The target was a pyridoxamine 5'-phosphate oxidase N-terminal domain-containing protein from Actinomycetota. Its binding site consisted mostly of strands and adjoining loops, where hydrophobic side chains lay among charged ones.

Target sequence: MLTVTDEFMAFWQERHLCTLTTVRPTGTPHVVPVGATLDLAAGVARVITSGGSAKVRHIRSAGTTPAALCQVDGRRWSTVEGVARILDDPESVADAVRRYTERYKPPRPNPERVVIEIAITRVLGTVR

Starting antibody Fv: VH: QVQLVQSGAEVKKPGSSVKVSCKASGGNFGHLVLSWVRQAPGQGLEYLGWILVKVGYTKYNEKFKGRVTITADKSTSTAYMELSSLRSEDTAVYYCARPIQLIPFLPNNRSYWGQGTMVTVSS VL: DVVMTQSPLSLPVTLGQPASISCRSSQSLVDENGETLLYWFQQRPGQSPRRLIYKASNRDSGVPDRFSGSGSGTDFTLKISRVEAEDVGVYYCMQSIRDEYTFGQGTKLEIK

Binder residues carry H: or L: for the heavy or light chain, target residues have no prefix, and numbering runs sequentially along each chain. Every structure and every verdict on binding came from prediction, with nothing measured.

## Mutant 1: H:54, H:106 and L:97

The first mutant combined K to D at position H:54, L to S at position H:106 and I to Q at position L:97. Predicted binding was greatly reduced. Originally, H:K54 lay against V44, H:L106 grazed T3 and A41, and L:I97 made a backbone hydrogen bond to R122. The mutant could not be placed reliably, and no single substitution could be blamed. The start remained the working design.

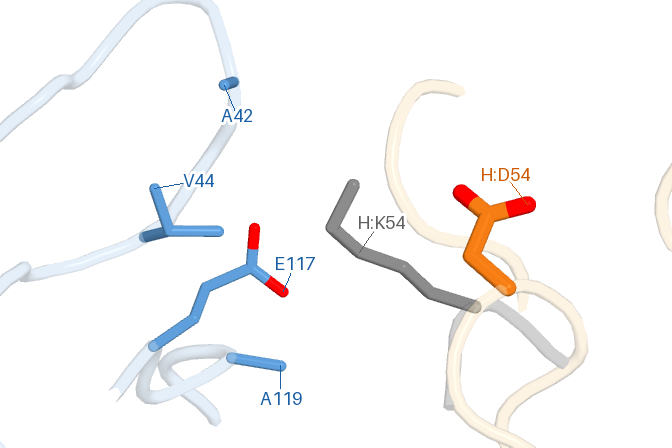
K to D at position H:54 is shown near A42, V44, E117 and A119, with the old side chain gray, the new one orange and target residues blue. Each close-up shows one of several predicted models, with close polar atoms joined by dashes; the text follows the consensus of the predictions, so the two can differ.

## Mutant 2: H:54

Changing K to R at position H:54 raised predicted affinity. This CDR-H2 arginine kept the V44 contact and added a salt bridge with E117 and a backbone hydrogen bond to R85. Its longer reach to E117 probably outweighed repulsion from nearby R46 and R85. This became the working design.

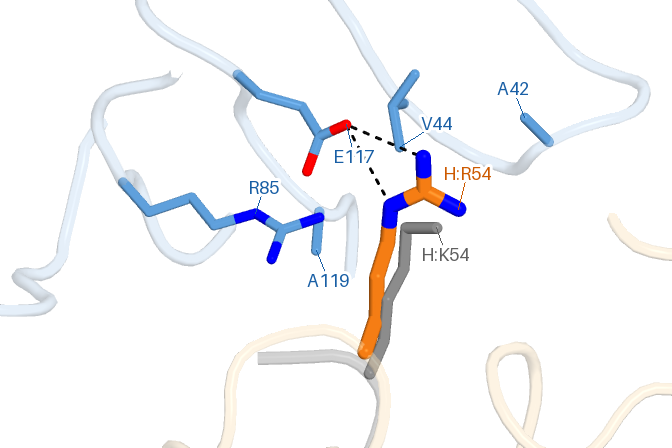
K to R at position H:54 appears with V44, R85 and E117.

## Mutant 3: H:105, L:32 and L:99

Together, F to V at position H:105, E to R at position L:32 and D to S at position L:99 were predicted to diminish binding sharply. H:F105 had occupied a hydrophobic patch including L38, L40, I120 and V123, while L:E32 touched L124 and L:D99 paired with R122. No dependable pose emerged, so lost packing and poorer charge matching were only plausible explanations.

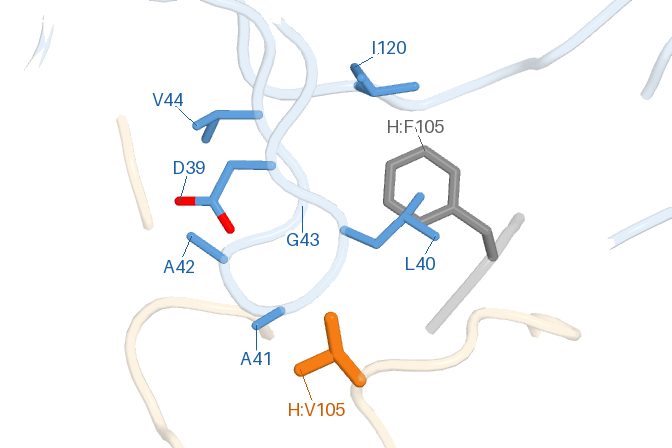
F to V at position H:105 is overlaid on the earlier pose, beside L40, G43 and I120.

## Mutant 4: H:31 and H:103

With H to L at position H:31 and I to N at position H:103, predicted binding improved. H:L31 settled against A42, which histidine had only brushed. In CDR-H3, isoleucine had scarcely reached I120, whereas H:N103 hydrogen-bonded to the backbones of G43 and I120, a role well suited to an amide. This comparison could not divide the credit, and both substitutions were carried forward.

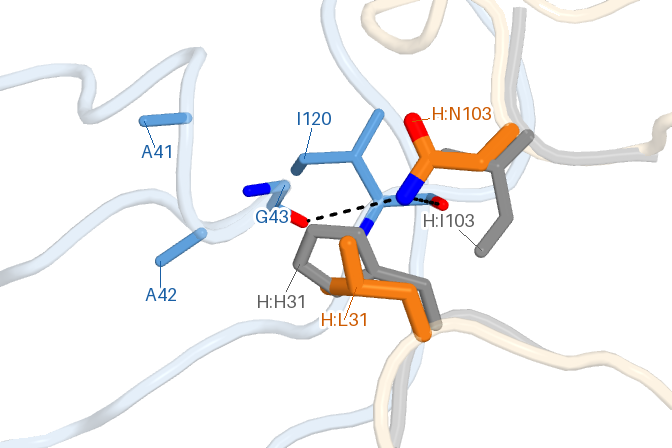
I to N at position H:103 and H to L at position H:31 appear with A41, A42, G43 and I120.

## Mutant 5: H:55

Substituting V to A at position H:55 lowered predicted affinity. Valine had nestled against T64, V83 and R85, which alanine hardly reached, and H:N103 also lost its bond to G43. A lone methyl group was probably too small for this surface.

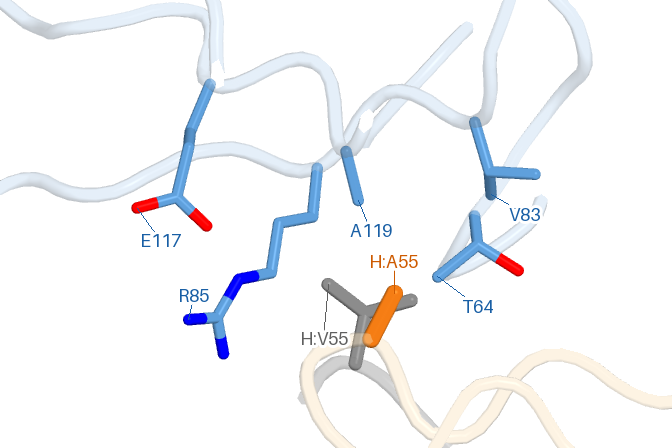
V to A at position H:55 is drawn with T64, V83 and R85.

## Mutant 6: H:103, H:105 and H:109

This mutant carried N to L at position H:103, F to L at position H:105 and N to S at position H:109. Predicted binding was essentially unchanged. H:L103 traded the asparagine's hydrogen bonds for contact with T121, H:L105 retained much of the hydrophobic patch, and H:S109 let go of M1. New hydrogen bonds, from the H:L105 backbone to T3 and from L:N33 to R128, may have offset the losses. The working design stayed as it was.

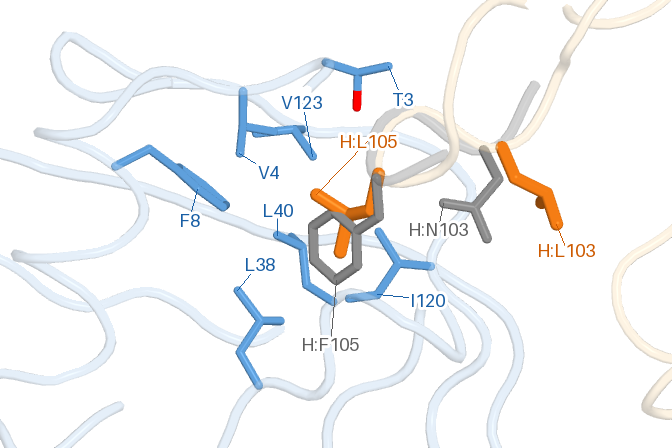
F to L at position H:105 and N to L at position H:103 appear with T3, F8, L40, I120 and V123.

## Mutant 7: H:104

P to L at position H:104 was predicted to destabilize the complex. Proline had lain along the strand from I120 to V123. Leucine gave up that packing and made a backbone hydrogen bond to T3, while neighbouring H:N103 lost its bond to G43. The rigid proline ring may have helped shape the loop.

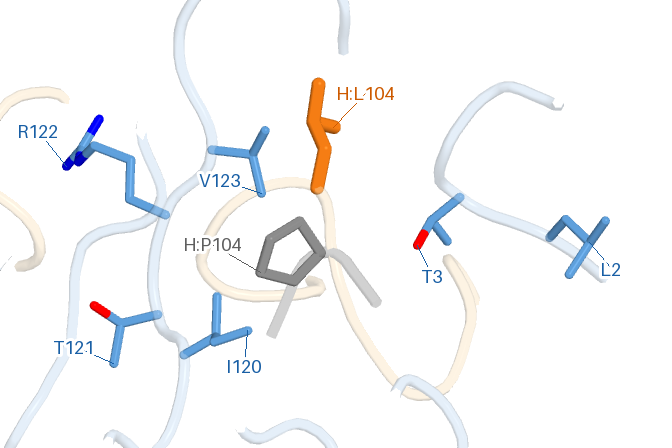
P to L at position H:104 is shown beside T3 and I120 through V123.

## Mutant 8: L:32

After E to V at position L:32, the antibody was less likely to bind, by the model. Both side chains touched L124, so that contact did not explain the difference. The negative charge may have suited a region containing R122. Farther away, H:N103 lost its G43 bond and H:F105 its V80 contact.

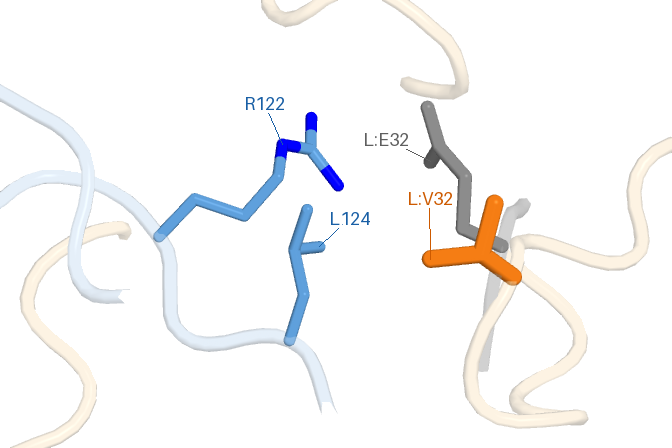
E to V at position L:32 appears with R122 and L124.

## Mutant 9: H:100, L:33 and L:54

Combining I to L at position H:100, N to G at position L:33 and Y to V at position L:54 reduced predicted binding. L:N33 had hydrogen-bonded to the V123 and G125 backbones and rested against L124 and R128. Glycine kept only a backbone bond to R128. The other two positions had little or no target contact, making the missing amide a likely but unisolated cause.

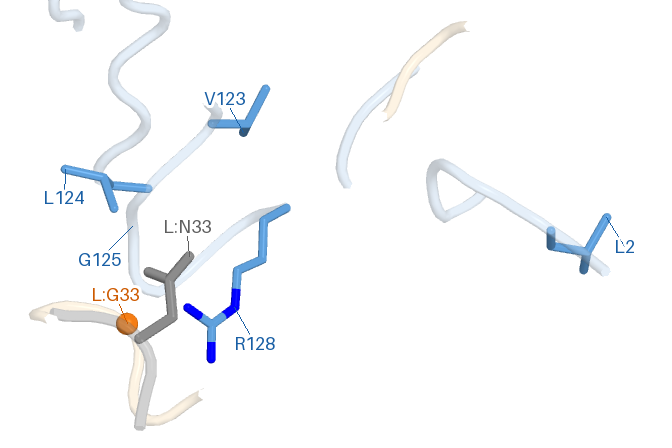
N to G at position L:33 is drawn with V123, L124, G125 and R128.

## Mutant 10: H:52 and H:54

L to M at position H:52 came with R to V at position H:54, and predicted affinity was far lower. H:L52 had covered V83 and A119, and H:R54 had supplied the E117 salt bridge. Valine could not form that bridge, but without a trustworthy pose, each substitution's part remained uncertain.

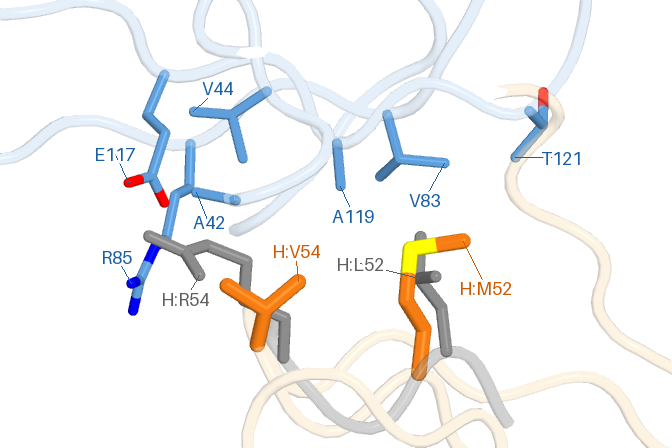
R to V at position H:54 and L to M at position H:52 appear with V44, V83, E117 and A119.

## Mutant 11: H:105

On its own, F to L at position H:105 was predicted to boost binding. Leucine kept F8, L40, G43 and I120 but gave up V4, L38, V80 and V123, while H:L106 gained contact with G43. The contacts did not readily explain the gain, though a smaller, flexible side chain may have fitted more comfortably. The result suggested that the other substitutions in mutant 6 had masked a benefit. H:L105 joined the working design.

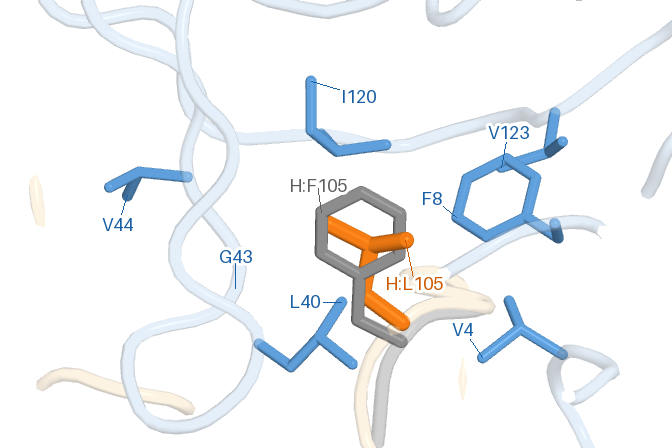
F to L at position H:105 is shown among F8, L40, G43, I120 and V123.

## Mutant 12: H:31

Reverting L to H at position H:31 left predicted binding about level. Histidine replaced packing against A42 with a hydrogen bond to the A41 backbone, apparently an even trade. This pointed to H:N103 as the likelier source of the gain in mutant 4. The working design kept leucine.

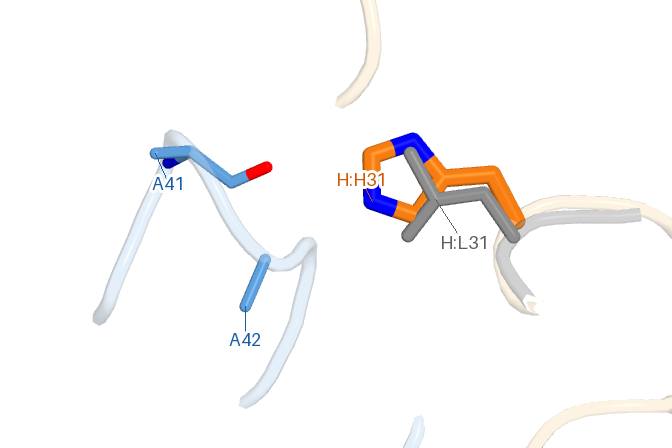
L to H at position H:31 appears beside A41 and A42.

## Mutant 13: H:30, H:31 and L:54

G to D at position H:30, L to H at position H:31 and Y to K at position L:54 were together predicted to stabilize the complex. Neither H:D30 nor L:K54 touched the target consistently, and H:H31 only skimmed A41 and A42, so the contacts offered no explanation. All three substitutions entered the working design.

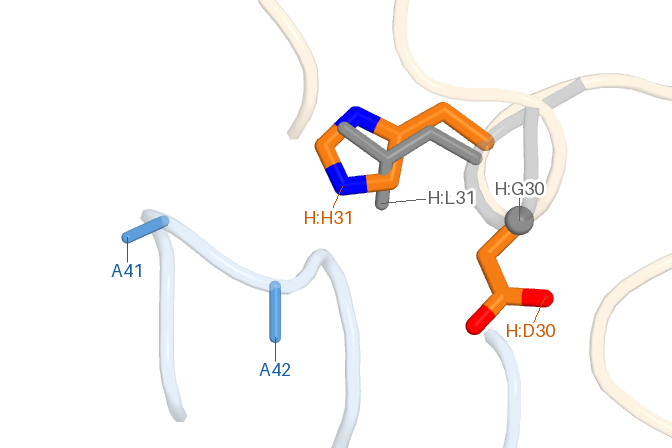
L to H at position H:31 and G to D at position H:30 are drawn with A41 and A42.

## Mutant 14: H:99 and H:106

With P to L at position H:99 and L to V at position H:106, predicted binding fell steeply. Neither residue at H:99 engaged the target, and H:V106 lost the G43 contact. Although new contacts appeared elsewhere, H:L105 lost I120, L:E32 lost L124 and L:I97 lost its bond to R122. Such scattered changes suggested a reshaped CDR-H3, which either substitution could have caused.

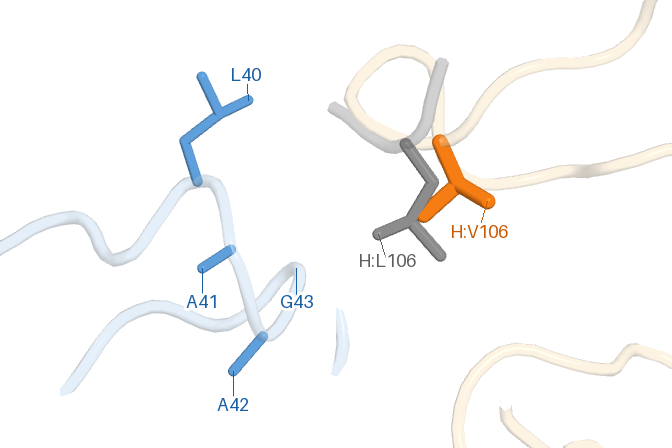
L to V at position H:106 appears beside L40 through G43.

## Mutant 15: H:104

P to S at position H:104 gave lower predicted affinity. Serine preserved the backbone bond to T3 and the V123 contact but lost R122. Gains elsewhere, including a salt bridge between L:D31 and R122, evidently did not compensate. Since a larger hydrophobic residue and a small polar one both fell short, proline's constrained shape probably mattered.

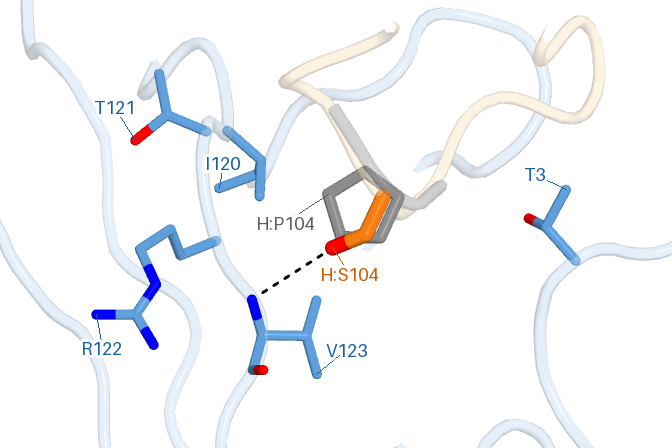
P to S at position H:104 is shown with T3, R122 and V123.

## The overall ranking

Mutant 13 ranked highest, with predicted binding far better than the start. It carried G to D at position H:30, K to R at position H:54, I to N at position H:103, F to L at position H:105 and Y to K at position L:54.

Final sequence: VH: QVQLVQSGAEVKKPGSSVKVSCKASGGNFDHLVLSWVRQAPGQGLEYLGWILVRVGYTKYNEKFKGRVTITADKSTSTAYMELSSLRSEDTAVYYCARPIQLNPLLPNNRSYWGQGTMVTVSS VL: DVVMTQSPLSLPVTLGQPASISCRSSQSLVDENGETLLYWFQQRPGQSPRRLIKKASNRDSGVPDRFSGSGSGTDFTLKISRVEAEDVGVYYCMQSIRDEYTFGQGTKLEIK

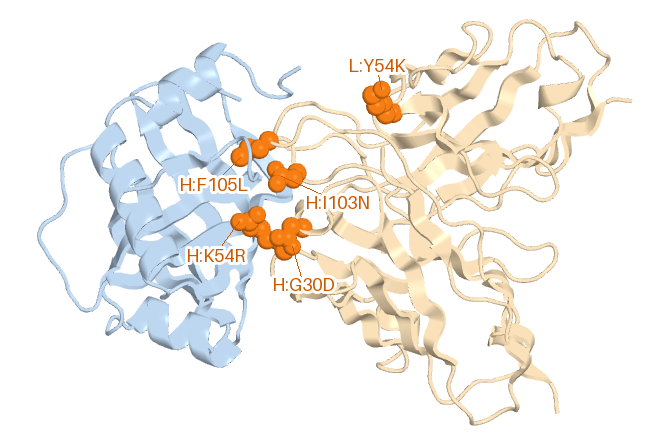
The whole final complex shows the target in pale blue, the binder in pale orange and side chains that differ from the start as orange spheres.

In CDR-H3, the predictions favored an amide at H:103 for the G43 and I120 backbones, proline at H:104, and leucine over phenylalanine at H:105 for the hydrophobic patch. In CDR-H2, they favored arginine at H:54 to reach E117 and valine's bulk at H:55 against V83. In the light chain, they preferred an acid at L:32 and, on evidence from combined substitutions only, asparagine at L:33 and aspartate at L:99 facing R122. H:31 tolerated either histidine or leucine. The predictions argued against shrinking H:55, replacing H:P104 or removing the charge at L:32, and, less separably, against acidic or short hydrophobic residues at H:54, valine at H:105, and altering H:P99 and H:L106 together.